The target is a thioesterase from Pseudomonadota, or possibly one domain of it. The site is a largely helical surface, rich in acidic residues, together with a loop near the N-terminus. The binder is an 82-residue miniprotein. All structures and binding outcomes here are model outputs; none has been measured.

Target sequence: MTPFEGHDGTYSAPVTLADRKVPAEWIDYNGHMNVAYYIMAIDQALDQFLEDELGIGEAHAARVRQGPYALQSHVQFLGELLEGASFSVSVRLIDCDAKRMHVFLELHSDGSLAATCEQMLMNVDLETRRSTPYPDWAQSRMAVMLEAHSTLERPAQLGAAIGIRRKV

Starting binder: MPLEEARRELFRLLKEMGLDAGRIVEQVIDFKNGETLFVVYDVYDKDDRLIGVFVFKFVNGELAAIRYEDENVFRILYRKEN

In silico complex, binder last:
């Protein structure tokens, strides 16, 4: 074990989590990955990101009784995944303030974008159920991440509205 | 075994980082029936002021990450390669 590998500098843009494979249990009767498991895989990636990159995930919630509350979520399903397909999820920070994070996640498989999730998160005191600022150390890390991620080209799906597009 | 490993590594880290610890509070947090285990240390100095927090993350019994935070700093001290 090499405990001196620190991460107190900047971030990859975007932050990409390790590859996973689609298990048989996620396949529906149509032979494709069930949409609920896209959302579950994205949510798991978000939890891992909050814990591992910002320290405001599961351990933080248990220690100080603060956790994320999803205010809005918008998911687009853009490609099918089959059993055994490799996929990865990336996370980027779009914006933040003392109490909120605006994040955008992409699920990729075999070089193709298969899903996106745009989410607004609020930091909530789990005892009072009221919003509360993130710790100062977390806000400092978010600022570093935001700077690193501000260089990324805006995703086409960001801010997209649900609707039927009609041509004149 | 995760607890024994975490305690050994905490002591080593405190020495290497030059932290003069007084009281240490250990909290064990078990998620998903032992799939993910966190061992969290609140470390106080000899004047009982919080120095910082160490978080050890174990996945399926194997150490996956060590992180440290204090009032202004967050650092990843170890991350298992993917």
């Amino acid at each position: 074990m090499t405990p001196f590998e620190g991460h107190d500098g900047t971030y990859s843009a975007p932050v990409t989590l390790a590859d996973r494979k689609v298990p048989a249990e996620w396949i529906d009767y149509n032979g494709h990955m069930n949409v609920a498991y896209y959302i579950m895989a994205i949510d798991q990636a978000l939890d891992q990101f909050l814990e591992d990159e910002l320290g405001i995930g599961e351990a933080h919630a248990a220690r100080v009784r603060q956790g994320p509350y999803a205010l809005q979520s918008h998911v687009q399903f853009l490609g099918e995944l089959l059993e055994g397909a490799s996929f990865s999820v990336s996370v980027r920070l779009i914006d933040c303030d003392a109490k909120r994070m605006h994040v955008f996640l992409e699920l990729h498989s075999d070089g193709s974008l298969a899903a996106t999730c745009e989410q607004m998160l609020m930091n909530v005191d789990l005892e009072t159920r009221r919003s509360t600022p993130y710790p100062d150390w977390a806000q400092s890390r978010m600022a570093v991440m935001l700077e690193a991620h501000s260089t990324l080209e805006r995703p086409a799906q960001l801010g997209a509205a649900i609707g039927i597009r009609r041509k004149v | 075994m995760p607890l024994e490993e975490a305690r050994r590594e905490l002591f080593r880290l405190l020495k290497e980082m030059g932290l003069d610890a007084g009281r240490i509070v250990e909290q064990v947090i078990d998620f998903k029936n032992g799939e993910t285990l966190f061992v969290v240390y609140d470390v106080y100095d000899k004047d009982d002021r919080l120095i910082g927090v160490f978080v050890f993350k174990f996945v399926n019994g194997e150490l996956a990450a060590i992180r440290y935070e204090d009032e202004n700093v967050f650092r990843i001290l170890y991350r298992k390669e993917n």

Each step alters the incumbent, the best design so far, which at first is the starting binder. Substitutions always refer to the binder.

Step 1 combines Arg12Lys and Val53Ile. For this variant, predicted affinity falls relative to the incumbent. Arg12, on helix 1, rests against target Pro3, and Val53, on strand 3, against target Arg63. Both changes are conservative, yet the model can no longer place the binder reliably, and neither can be blamed alone.

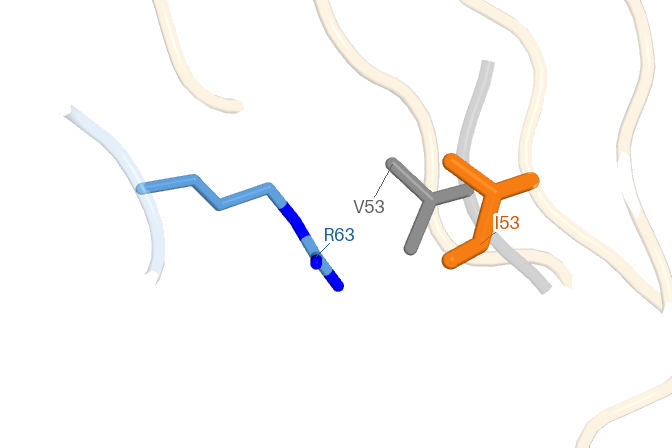
Val53Ile beside target Arg63, with the old side chain gray, the new one orange and target residues blue. Only one of the repeated predictions is pictured each time, with dashes for its possible hydrogen bonds; the text follows the consensus of the predictions, so the two can differ.

Step 2 introduces Thr36Arg and Arg67Ile. The model says the pair greatly weakens the interface, leaving no dependable pose. Thr36, on strand 2, has no lasting contact, but Arg67, on strand 4, forms a salt bridge with target Glu51 and lies against target Gly55. Isoleucine cannot pair with a carboxylate, which may account for the loss.

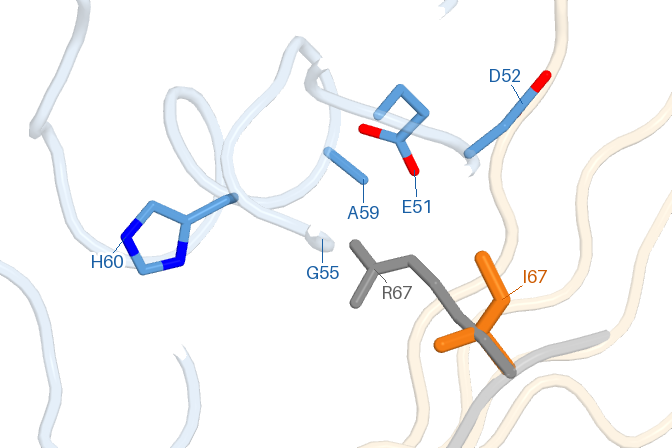
Arg67Ile, overlaid on the earlier pose, with target Glu51, Gly55 and their neighbors.

In step 3, incorporating Glu16Ile and Ile76Ser is expected to reduce affinity sharply. Glu16, on helix 1, does not engage the target, while Ile76, on strand 5, packs against target His7. Serine offers little nonpolar surface in its place, although with the pose now uncertain, the cause is too.

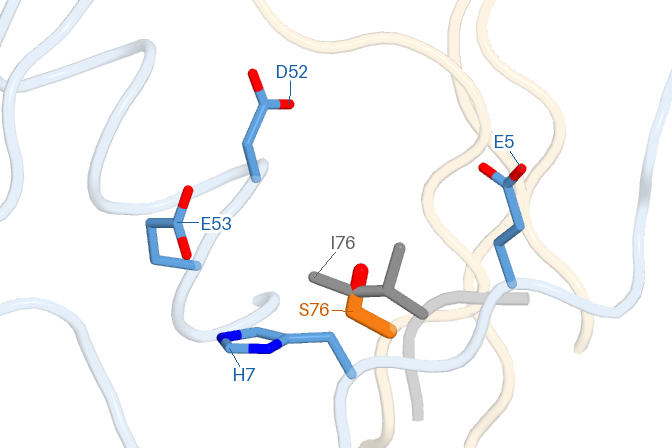
Ile76Ser, overlaid on the earlier pose, with target Glu5, His7, Asp52 and Glu53.

With Phe38Leu and Arg79Leu in step 4, modelled affinity decreases steeply, and no trustworthy pose emerges. Phe38, on strand 2, covers target Glu51, Glu58 and Ala59. Arg79, on strand 5, pairs with target Glu53 and hydrogen-bonds to the backbone of target Asp52. Leucine has neither the broad ring of one nor the charge of the other, so either loss could matter.

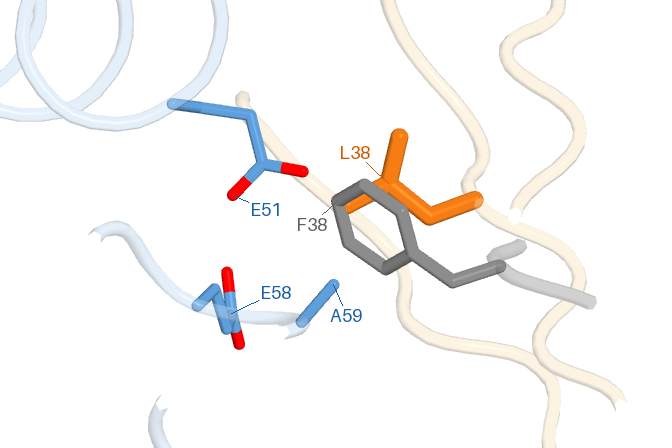
Phe38Leu with target Glu51, Glu58 and Ala59.

The binder of step 5, with Leu77Ile and Tyr78Phe, is a weaker predicted hit than the incumbent. On strand 5, Leu77 makes a main-chain hydrogen bond with target Phe4, and Tyr78 leans on target Met1 and Pro3. Both interactions should remain chemically possible, so the contacts do not explain why the pose becomes doubtful.

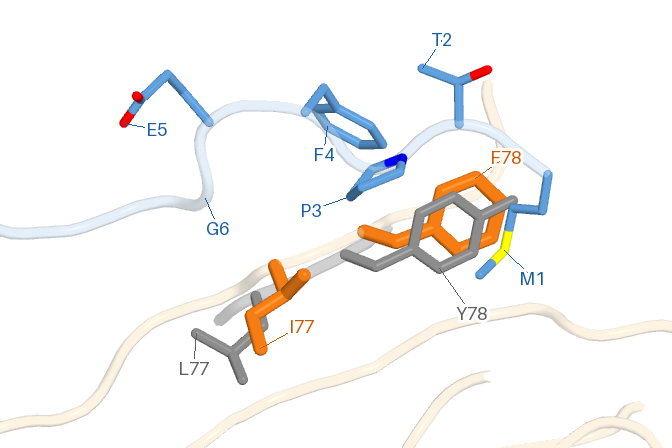
Leu77Ile and Tyr78Phe with target residues Met1 to Gly6.

Step 6 brings Ile66Glu and Glu69Asn, both on strand 4. By the model's reckoning, this variant is a far weaker binder, with no settled placement. Ile66 only grazes target Met1 and Pro3, and Glu69 packs against target Trp137. A charge may be unwelcome at position 66, or the shorter asparagine may fall short of the indole ring.

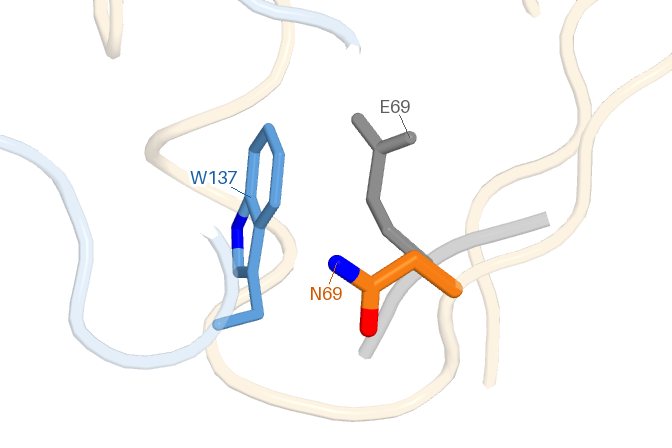
Glu69Asn, overlaid on the earlier pose, with target Trp137.

Step 7 makes the single substitution Gln27Asp. Predicted affinity falls a long way, and the pose is again unreliable. Gln27, on strand 1, merely brushes target Ala62 and Arg63, too little to explain the result. Aspartate is a poor strand former and adds negative charge near an acidic surface, either of which might outweigh attraction to the arginine.

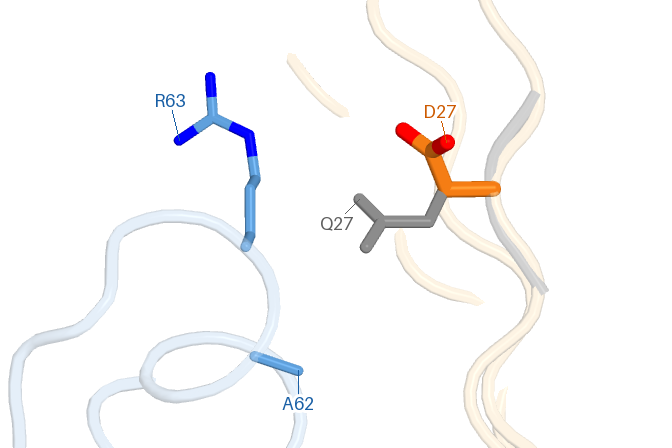
Gln27Asp, overlaid on the earlier pose, with target Ala62 and Arg63.

Step 8 places Glu9Arg and Leu13Ala on helix 1. The model says they leave the interface about as strong as before. Glu9 touches target Met1, whereas arginine finds no regular partner, and the contact at position 13 moves from target Pro3 to Phe4. These contacts appear negotiable. The starting binder remains the incumbent.

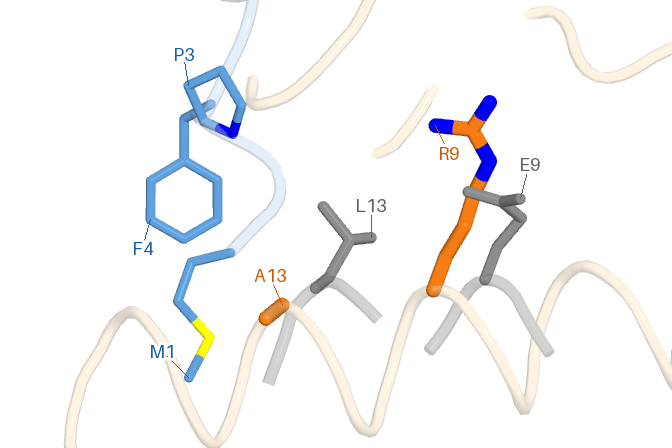
Glu9Arg and Leu13Ala with target Met1, Pro3 and Phe4.

In step 9, incorporating the loop substitutions Phe31Lys and Glu35Lys is predicted to boost affinity. Phe31 simply packs against target Glu58; lysine keeps that packing and adds a salt bridge. Position 35 has no steady contact before or after, but its charge reversal may also suit the acidic site, so the credit cannot be assigned. The variant becomes the incumbent.

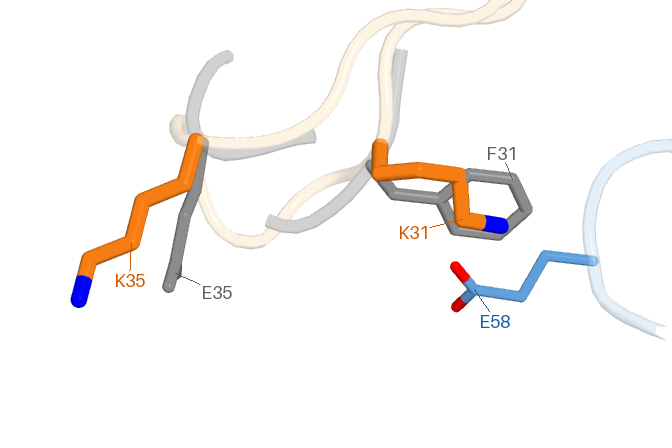
Phe31Lys and Glu35Lys with target Glu58.

With Lys31His and Tyr78Trp in step 10, computed affinity decreases. Histidine still packs against target Glu58 but, being mostly neutral, offers a hydrogen bond in place of the salt bridge. Tyr78 has no persistent contact in this incumbent, while tryptophan reaches target Met1, Pro3 and Phe4. The lost charge plausibly costs more than the extra packing returns, and Lys31 stays.

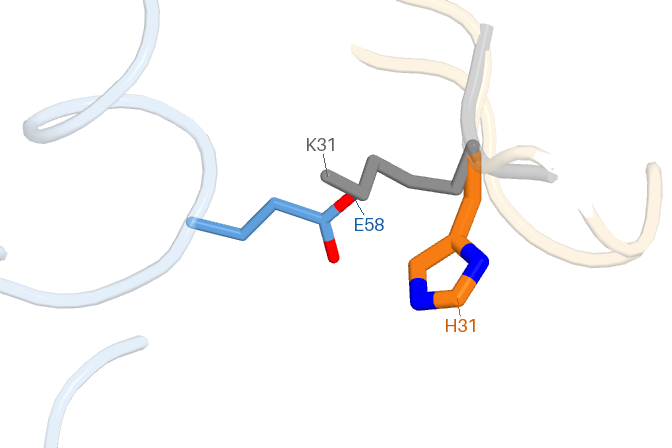
Lys31His with target Glu58.

The binder of step 11, with Glu81Lys, is a predicted hit comparable to the incumbent. Neither side chain engages the target from this loop near the C-terminus, which suggests that positive charge helps little away from the site. The substitution is not kept.

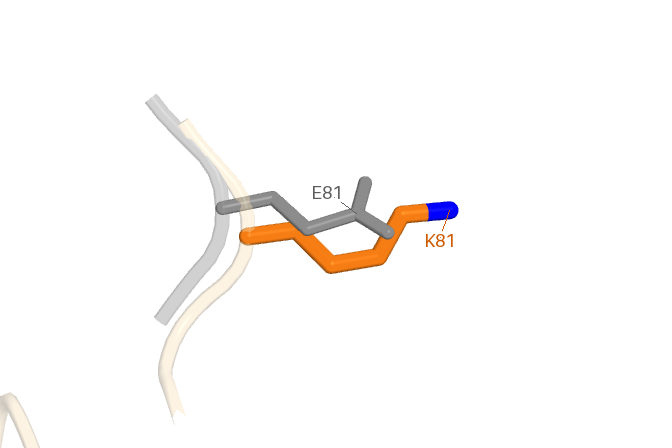
Glu81Lys, with no target residue near enough to be drawn.

Step 12 pairs Asn33Asp with Phe74Met. By the model's reckoning, this variant is a stronger binder, and it becomes the incumbent. Loop position 33 stays out of steady contact. Phe74, on strand 5, touches target Glu53, Leu54, Gly55, Trp137 and Arg141, of which methionine retains Leu54, Trp137 and Arg141. Its flexible chain may fit this patch better than a rigid ring, though Asp33 could contribute indirectly.

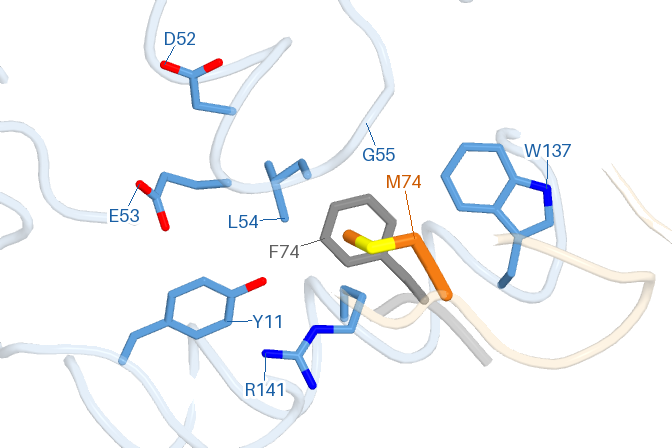
Phe74Met with target Leu54, Trp137, Arg141 and surrounding residues.

Step 13 tests Glu69His alone. Predicted affinity rises, making this variant the incumbent. Glutamate only packs against target Trp137, whereas histidine both packs and forms a hydrogen bond with it. That bond, perhaps aided by the removal of a negative charge, is a likely source of the gain.

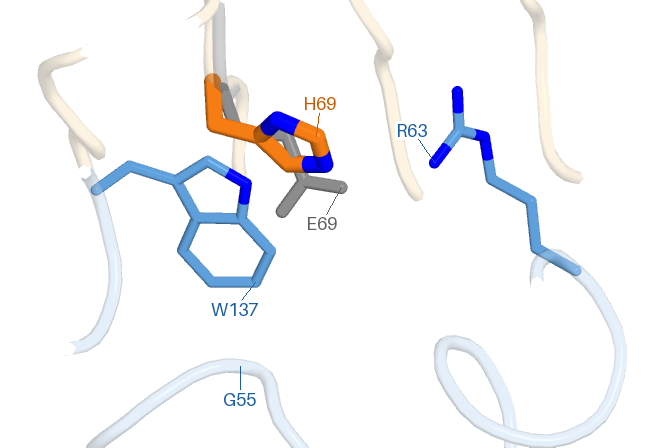
Glu69His with target Gly55, Arg63 and Trp137.

Step 14 tries His69Met. The model says it weakens the interface severely. Methionine still lies against target Trp137, but the hydrogen bond disappears. Binder Arg67 also switches its hydrogen bond from the backbone of target Gly55 to that of Glu51, and binder Leu77 settles against target Phe4. Methionine is as uncharged as neutral histidine, so the ring and its hydrogen bond seem to be what counts. His69 stays.

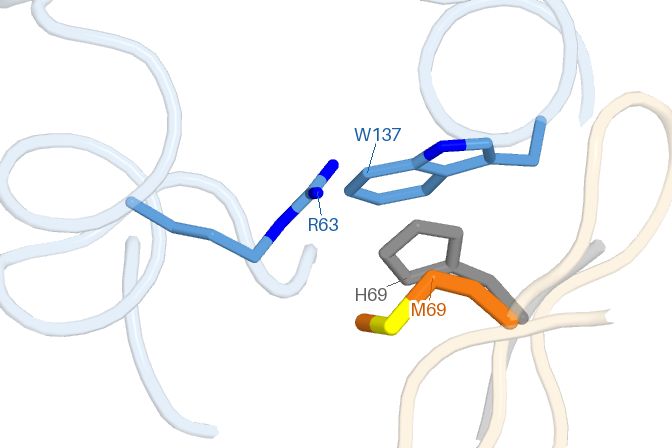
His69Met with target Arg63 and Trp137.

In step 15, incorporating Leu77His and Arg79His is expected to reduce affinity greatly. In the incumbent, Leu77 only skims target Phe4, but Arg79 forms salt bridges with target Glu5 and Glu53 and a hydrogen bond to the backbone of target Asp52. Neither histidine holds a contact, and the binder shifts position. Losing the long, charged arginine is the likelier cause, although it is never replaced alone.

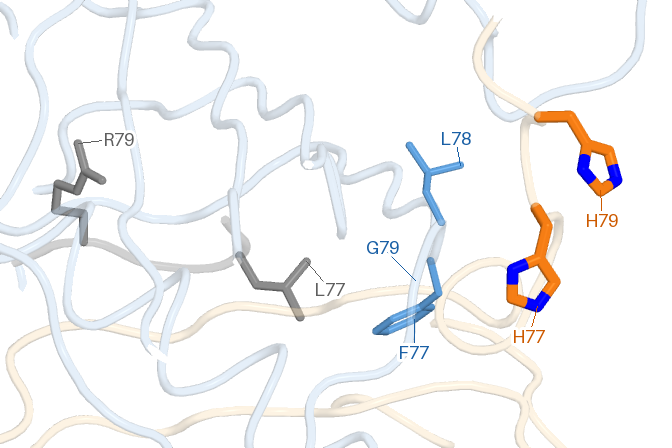
Leu77His and Arg79His, with the old binder overlaid on the new pose, near target Phe77, Leu78 and Gly79.

The best design is therefore that of step 13, carrying Phe31Lys, Asn33Asp, Glu35Lys, Glu69His and Phe74Met. It is predicted to bind far better than the starting binder, with a confidently modelled interface.

Final binder: MPLEEARRELFRLLKEMGLDAGRIVEQVIDKKDGKTLFVVYDVYDKDDRLIGVFVFKFVNGELAAIRYHDENVMRILYRKEN

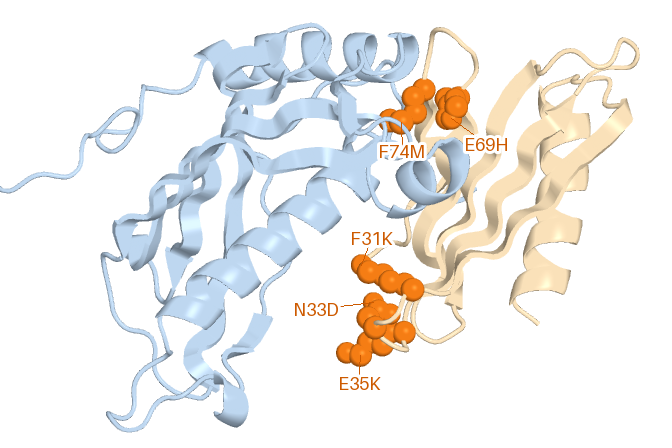
The final complex, with the target pale blue, the binder pale orange and the side chains that differ from the start as orange spheres.

The predictions favor a binder that meets the target's acidic residues with long, positive side chains: Arg67 for Glu51, Lys57 for Asp52, and Arg79 for Glu5 and Glu53. Lys31 suits target Glu58, although the final model shows only packing there. The target's Arg63 is met by binder Asp42 and Val53.

Around target Trp137, the predictions favor histidine at position 69, able to pack and hydrogen-bond at once, and the flexible, nonpolar Met74, which also covers target Leu54 and Arg141. Binder Phe38 and Ile29 supply packing over target Ala59 and Ala62, respectively. Of the retained substitutions, only Glu69His is tested in isolation.

The models argue against aspartate at position 27, methionine at 69 and, on the evidence of paired changes, giving up either arginine at 67 or 79. They offer no reward for positive charge at distant position 81, or for added contacts in themselves.